Client: The target is a DUF4258 domain-containing protein from Rhodospirillales: MYEDEAETIRTMMRARARIIYSKHADRERMPEREITDRDVRTVLETCLEITQIRENDQGPVWSVEGHDLDGRRLRICVAVKARRNIVIVVTTIELK

The starting nanobody, numbered sequentially, is: EVQLVESGGGLVQAGGSLRLSCVASGITLKDLLLAWYRQPPGNERDWVATIYLDETRYADSVKGRFTVSRDNAKNTLYLQMNSLEPEDTATYYCWDGTNNIWGQGTLVTVSS

Consultant: All structures and binding changes here are computed predictions, unconfirmed by measurement.

Client: What consequence does mutating the binder's leucine 32 to glycine, glycine 97 to phenylalanine, threonine 98 to leucine and asparagine 99 to histidine have?

Consultant: Predicted binding becomes much weaker, with no reliable placement on the target. Originally, Thr98 rests against target Thr46, Gly97 and Asn99 graze target Leu48, and Leu32 has no steady contact. Added bulk in CDR3, the third binding loop, may be responsible, but the mutations cannot be separated.

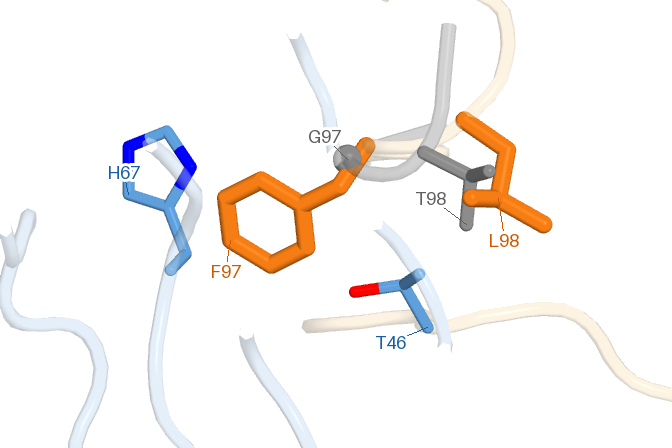
Threonine 98 to leucine and glycine 97 to phenylalanine near target Thr46 and His67, with old side chains gray, new ones orange and target residues blue. Here and below, any dashes link polar atoms that lie close in one sampled model; the text follows the consensus of the predictions, so the two can differ.

Client: Identify the impact of leucine 33 to tyrosine, tyrosine 52 to glycine, glutamate 55 to tyrosine and arginine 57 to leucine.

Consultant: Predicted binding strength drops sharply, and the complex is uncertain. In the baseline, Leu33 in CDR1 touches target Thr46 and His67. In CDR2, Tyr52 hydrogen-bonds to target Glu45, while Glu55 and Arg57 form salt bridges with target Arg38 and Asp70. Changing all four probably removes too much support.

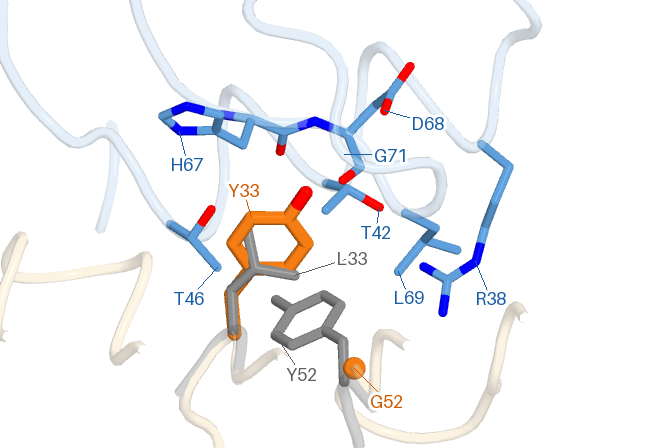
Leucine 33 to tyrosine and tyrosine 52 to glycine, overlaid on the earlier pose near target Thr46, His67 and Leu69.

Client: Would leucine 33 to valine, tryptophan 95 to threonine, glycine 97 to arginine and asparagine 99 to arginine disrupt binding?

Consultant: Yes, severely, in the prediction, and no dependable arrangement emerges. Leu33 and Trp95 both lie against target His67 in the baseline. Shrinking them could leave its ring uncovered, while the arginines put charge where the binder skimmed the hydrophobic target Leu48.

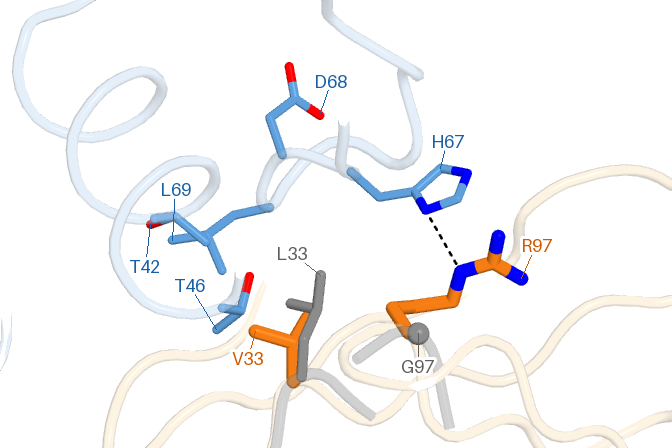
Leucine 33 to valine and glycine 97 to arginine near target Thr46 and His67.

Client: Does glutamate 55 to phenylalanine make this a better binder?

Consultant: Yes, it is predicted to, and it becomes the baseline. Glu55 paired with target Arg38 and touched target Leu69. Phe55 gives up the salt bridge but lies against both, and binder Leu33 gains contact with target Thr42. A ring plausibly suits both leucine's hydrocarbon and arginine's flat, charged end.

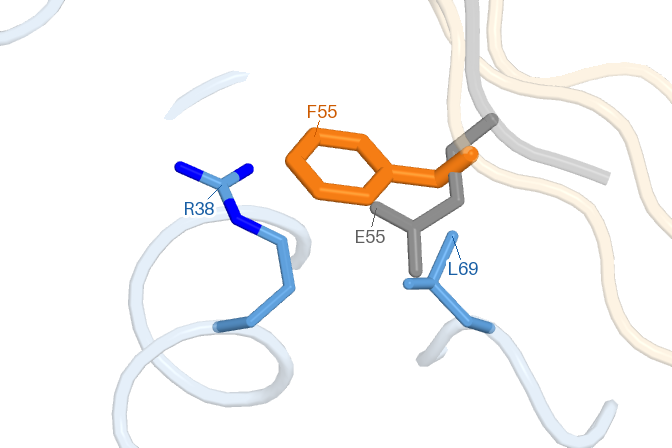
Glutamate 55 to phenylalanine beside target Arg38 and Leu69.

Client: Would you keep or drop a variant with aspartate 31 to tyrosine, leucine 33 to phenylalanine, phenylalanine 55 to glutamate and threonine 98 to tyrosine?

Consultant: Drop it; predicted binding suffers badly, leaving no trustworthy complex. Asp31 had no steady contact, but Leu33 and Thr98 both met target Thr46, where two rings may not fit. The variant also undoes the favorable Phe55, so the blame is unclear.

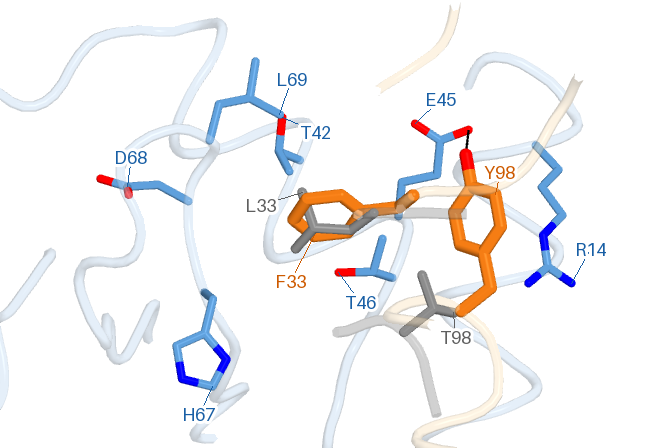
Leucine 33 to phenylalanine and threonine 98 to tyrosine near target Thr42, Thr46 and His67.

Client: What happens to affinity with phenylalanine 55 to glutamine?

Consultant: Predicted affinity falls. Gln55 still reaches target Leu69 but loses target Arg38. It has neither a ring to lay against the arginine nor a charge to pair with it, which may explain the loss.

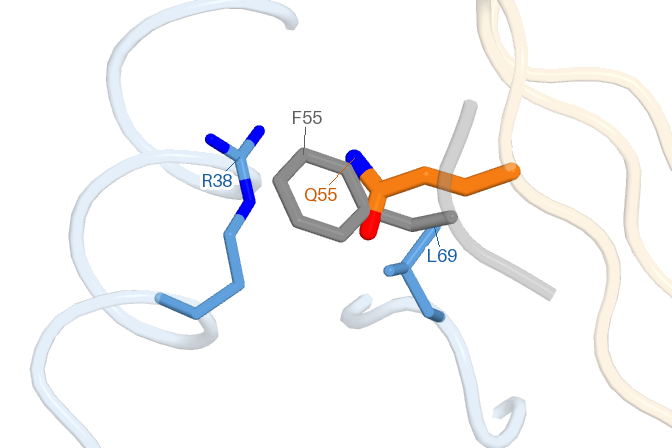
Phenylalanine 55 to glutamine beside target Arg38 and Leu69.

Client: What consequence does leucine 33 to lysine have?

Consultant: Modelled binding becomes far weaker, and the binder finds no convincing position. Leu33 nestles among target Thr42, Thr46 and His67. Lysine would bring a charge into that spot, probably with no partner to repay the cost of shedding water.

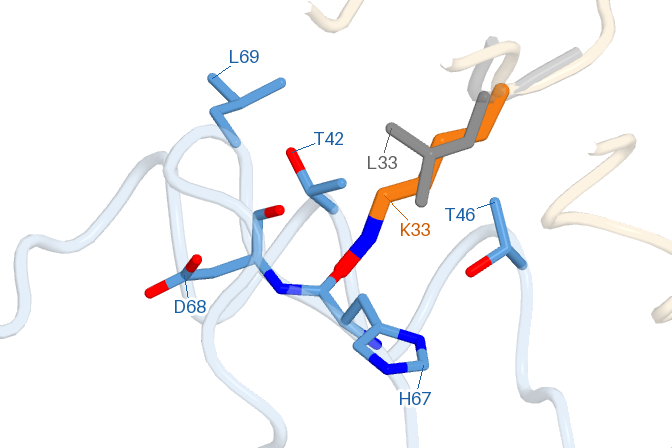
Leucine 33 to lysine among target Thr42, Thr46 and His67.

Client: What is the impact of arginine 57 to alanine?

Consultant: Computed binding strength decreases greatly, with no credible docking. Arg57 lies along target Leu69 in the baseline, and in the starting design it also paired with target Asp70. Alanine has neither the reach nor the charge, so this target loop likely needs one or both.

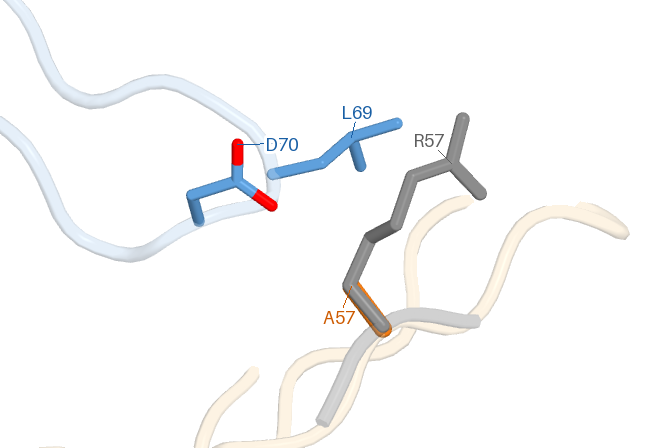
Arginine 57 to alanine beside target Leu69 and Asp70.

Client: Would phenylalanine 55 to tyrosine disrupt binding?

Consultant: No, predicted binding looks undisturbed. Tyr55 preserves the contacts with target Arg38 and Leu69 and adds a hydrogen bond to Arg38. That bond brings no clear gain, perhaps because water serves the arginine equally well. Phe55 stays.

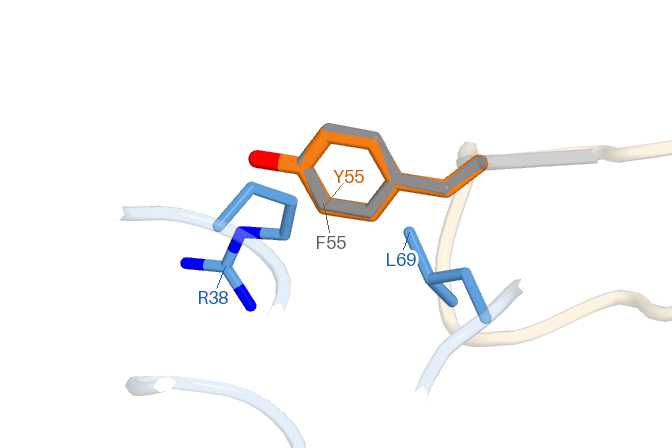
Phenylalanine 55 to tyrosine beside target Arg38 and Leu69.

Client: Do tyrosine 52 to isoleucine, glycine 97 to proline, threonine 98 to asparagine and asparagine 100 to aspartate make a better binder?

Consultant: No, a much worse one is predicted, with its placement unresolved. Tyr52 spans target Thr42, Glu45, Thr46 and Leu69, and isoleucine cannot supply its hydrogen bond to Glu45. Proline might also distort CDR3, so Tyr52 is only one suspect.

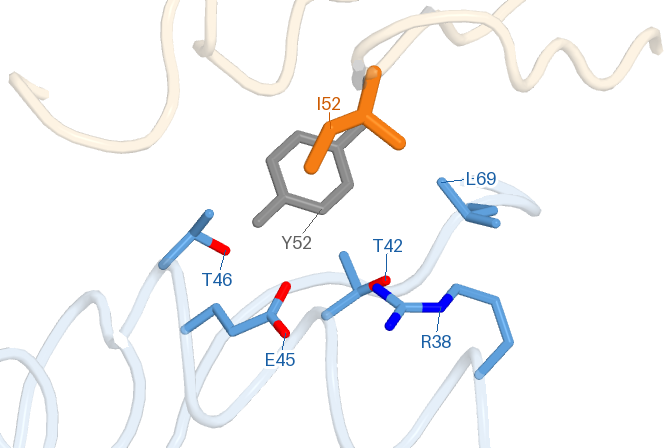
Tyrosine 52 to isoleucine, overlaid on the earlier pose near target Thr42, Glu45, Thr46 and Leu69.

Client: Would you keep threonine 28 to serine, lysine 30 to serine, phenylalanine 55 to glutamate and glycine 97 to phenylalanine?

Consultant: Drop them; predicted binding suffers heavily. Positions 28 and 30 have no steady target contact before or after, and Glu55 regains its salt bridge with target Arg38. Phe97 reaches target His67, but binder Trp95 loses that residue and binder Thr98 loses target Thr46, suggesting that CDR3 shifts.

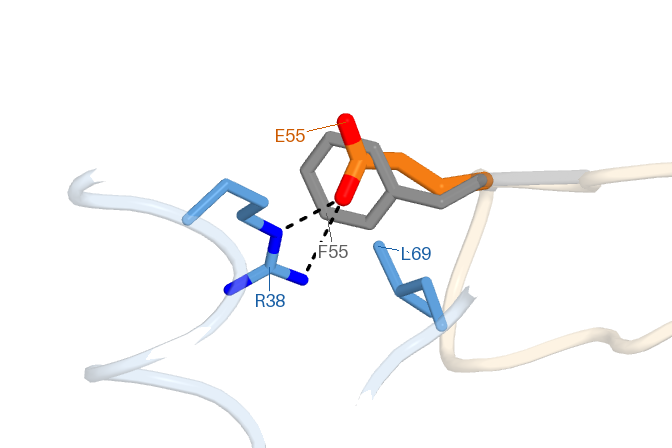
Phenylalanine 55 to glutamate beside target Arg38 and Leu69.

Client: What happens to affinity with glycine 97 to phenylalanine alone?

Consultant: Predicted affinity holds steady, so Gly97 stays. Where glycine brushed target Leu48, the ring meets target His67 and Gly71, and binder Arg57 gains a hydrogen bond to target Thr36. However, binder Leu33, Trp47 and Tyr52 lose target Thr46, Gly71 and Leu69, respectively. The trades seem to cancel, and Phe97 alone does not explain the previous variant's loss.

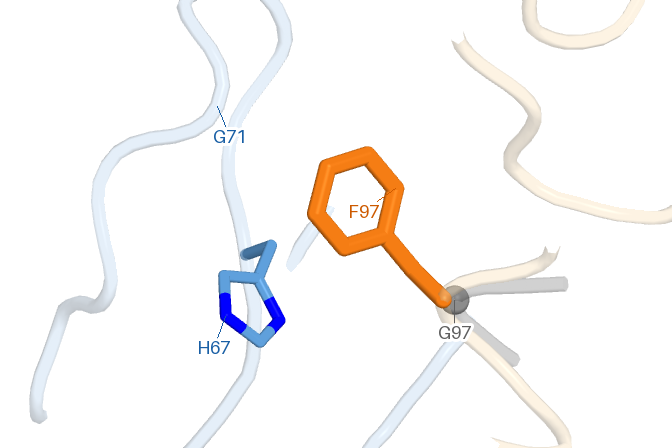
Glycine 97 to phenylalanine beside target His67 and Gly71.

Client: What consequence does leucine 33 to glutamine have?

Consultant: Predicted binding becomes much weaker. Gln33 hydrogen-bonds to the backbone of target His67 and Asp68, in place of leucine's close fit against target Thr42, Thr46 and His67. Those bonds apparently cannot replace the nonpolar contact.

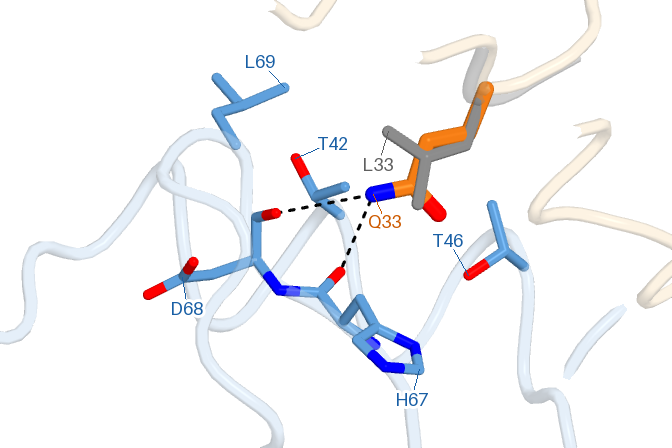
Leucine 33 to glutamine near target Thr42, Thr46, His67 and Asp68.

Client: Identify the impact of leucine 33 to tyrosine, threonine 50 to arginine, arginine 57 to tyrosine and asparagine 100 to aspartate.

Consultant: Expected binding strength decreases steeply, and no binding mode is well supported. Thr50 in CDR2 touches target Leu69 and hydrogen-bonds to its backbone, a close approach that arginine may crowd. Leu33 and Arg57, both already shown to be sensitive, also go, so no single cause stands out.

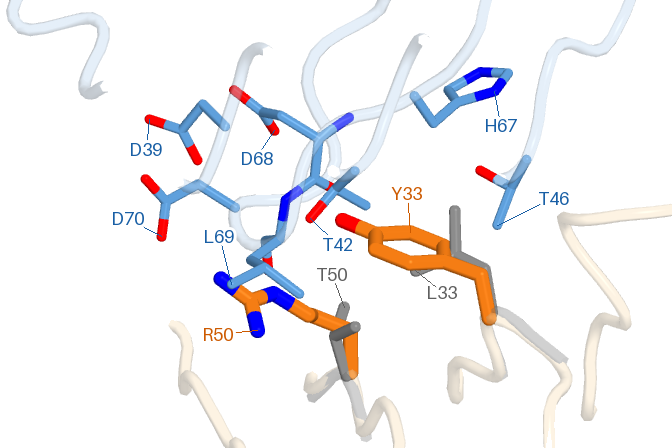
Leucine 33 to tyrosine and threonine 50 to arginine, overlaid on the earlier pose near target His67, Leu69 and Asp70.

Client: Would threonine 50 to leucine, phenylalanine 55 to tryptophan, arginine 57 to histidine and tryptophan 95 to glutamine disrupt binding?

Consultant: Yes, the predicted disruption is large, and the binder's position is doubtful. Thr50, Phe55 and Arg57 all surround target Leu69, and leucine lacks Thr50's hydrogen-bonding hydroxyl. Reshaping that cluster while taking Trp95's ring from target His67 probably undermines both patches.

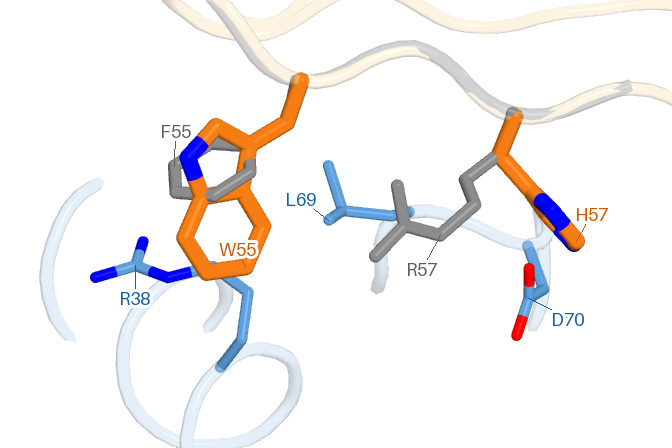
Phenylalanine 55 to tryptophan and arginine 57 to histidine, overlaid on the earlier pose near target Arg38, Leu69 and Asp70.

Client: Do threonine 50 to serine, phenylalanine 55 to leucine, tryptophan 95 to tyrosine and glycine 97 to leucine improve the binder?

Consultant: No, it is predicted to be worse. Ser50 retains the bond to the backbone of target Leu69, and Leu55 still meets target Arg38 and Leu69. Leu97 reaches target His67, but Tyr95 only grazes it, and binder Tyr52 loses Leu69. The smaller side chains may give a looser fit.

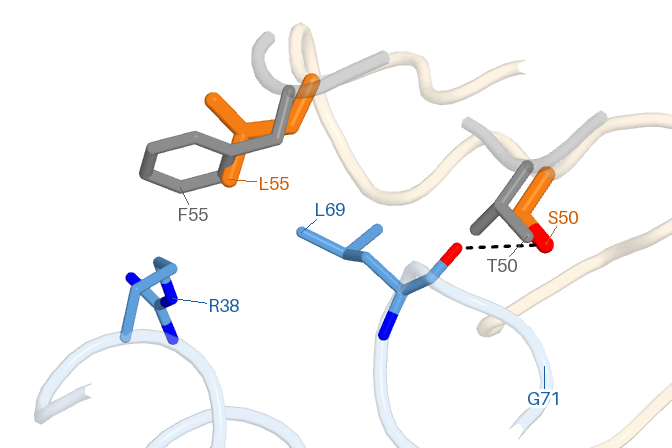
Threonine 50 to serine and phenylalanine 55 to leucine near target Arg38, Leu69 and Gly71.

Client: Would you keep leucine 33 to valine by itself?

Consultant: Drop it; predicted binding suffers greatly, with no reliable complex. Valine is nonpolar but shorter, and branches nearer the backbone, so it probably cannot span target Thr42, Thr46 and His67. Together with lysine and glutamine, this suggests the site needs both leucine's shape and its hydrophobicity.

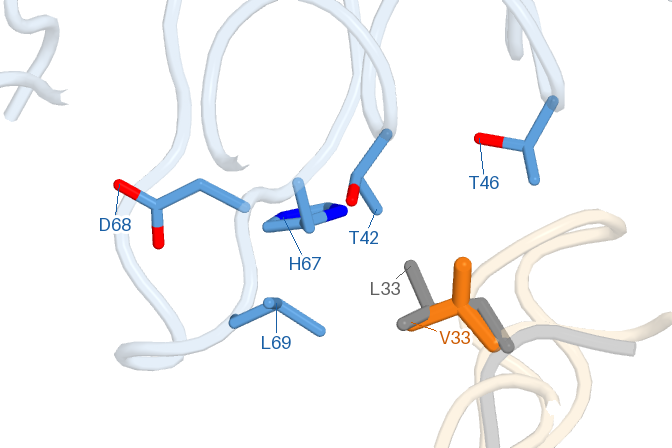
Leucine 33 to valine among target Thr42, Thr46 and His67.

Client: What happens to affinity with threonine 50 to isoleucine, tyrosine 52 to leucine, tryptophan 95 to phenylalanine and asparagine 100 to leucine?

Consultant: Predicted affinity falls, and the binder moves to another surface. Ile50 now meets target Thr11 and Arg14, Leu52 meets target Asn85, and Phe95 and Leu100 lie near the target's N-terminus, around Thr8. Losing the hydroxyls that bonded to target Leu69 and Glu45 may remove what specifies the original site.

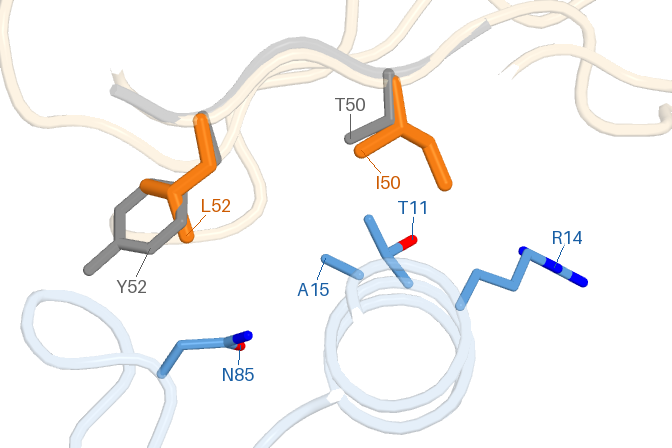
Tyrosine 52 to leucine and threonine 50 to isoleucine, with the old binder overlaid on the new pose near target Thr11, Arg14 and Asn85.

Client: What consequence do aspartate 54 to glycine, phenylalanine 55 to glutamate, threonine 98 to asparagine and asparagine 99 to tyrosine have?

Consultant: Predicted binding becomes stronger, making this the baseline. Glu55 restores the salt bridge with target Arg38, Asn98 keeps target Thr46, and Tyr99 lightly touches target Leu48. Position 54 has no steady contact either way, and binder Tyr52 lies less closely against target Glu45 while keeping its hydrogen bond. These contacts do not explain the gain. Glycine might relax the CDR2 turn, but no mutation can be credited individually.

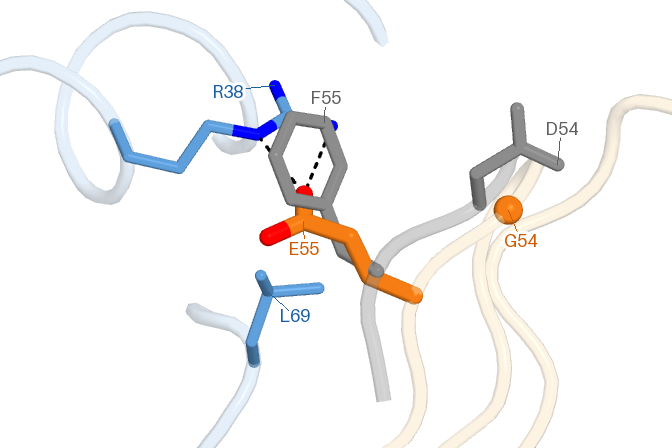
Phenylalanine 55 to glutamate and aspartate 54 to glycine near target Arg38 and Leu69.

Client: Which design is best overall?

Consultant: That last variant: EVQLVESGGGLVQAGGSLRLSCVASGITLKDLLLAWYRQPPGNERDWVATIYLGETRYADSVKGRFTVSRDNAKNTLYLQMNSLEPEDTATYYCWDGNYNIWGQGTLVTVSS

It differs from the start by aspartate 54 to glycine, threonine 98 to asparagine and asparagine 99 to tyrosine. It is predicted to bind far better, with moderate confidence in the interface.

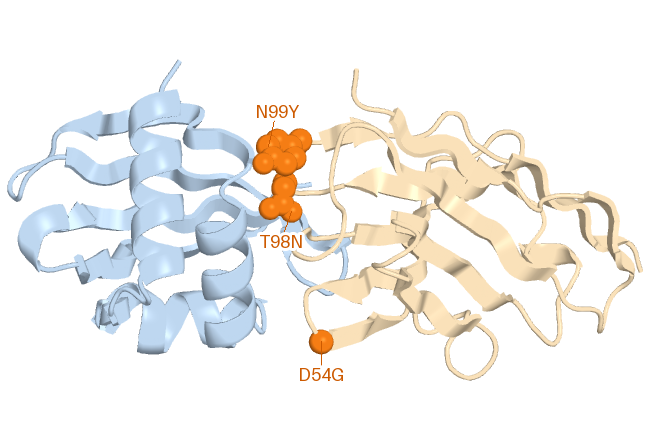
The final complex, with the target pale blue, the binder pale orange and side chains that differ from the start as orange spheres.

Client: What does this target want from a binder?

Consultant: The predictions favor leucine at binder position 33, against target Thr42, Thr46 and His67, and a long, positive arginine at 57, beside target Leu69 and Asp70. Single mutations support both. Less directly, they favor a small hydroxyl residue at 50 for the Leu69 backbone, tyrosine at 52 for target Glu45, and tryptophan at 95 against His67. Binder Trp47 covers target Asp70 and Gly71, though it is never varied.

Position 55 is more tolerant, provided it engages target Arg38. Phenylalanine and tyrosine do well, and glutamate serves in the best design, alongside Gly54, Asn98 and Tyr99.

The predictions argue against polar, charged or shorter side chains at 33, truncating Arg57, glutamine at 55, and replacing several central contacts together. An extra hydrogen bond or contact is not necessarily a gain, especially when it displaces an existing fit.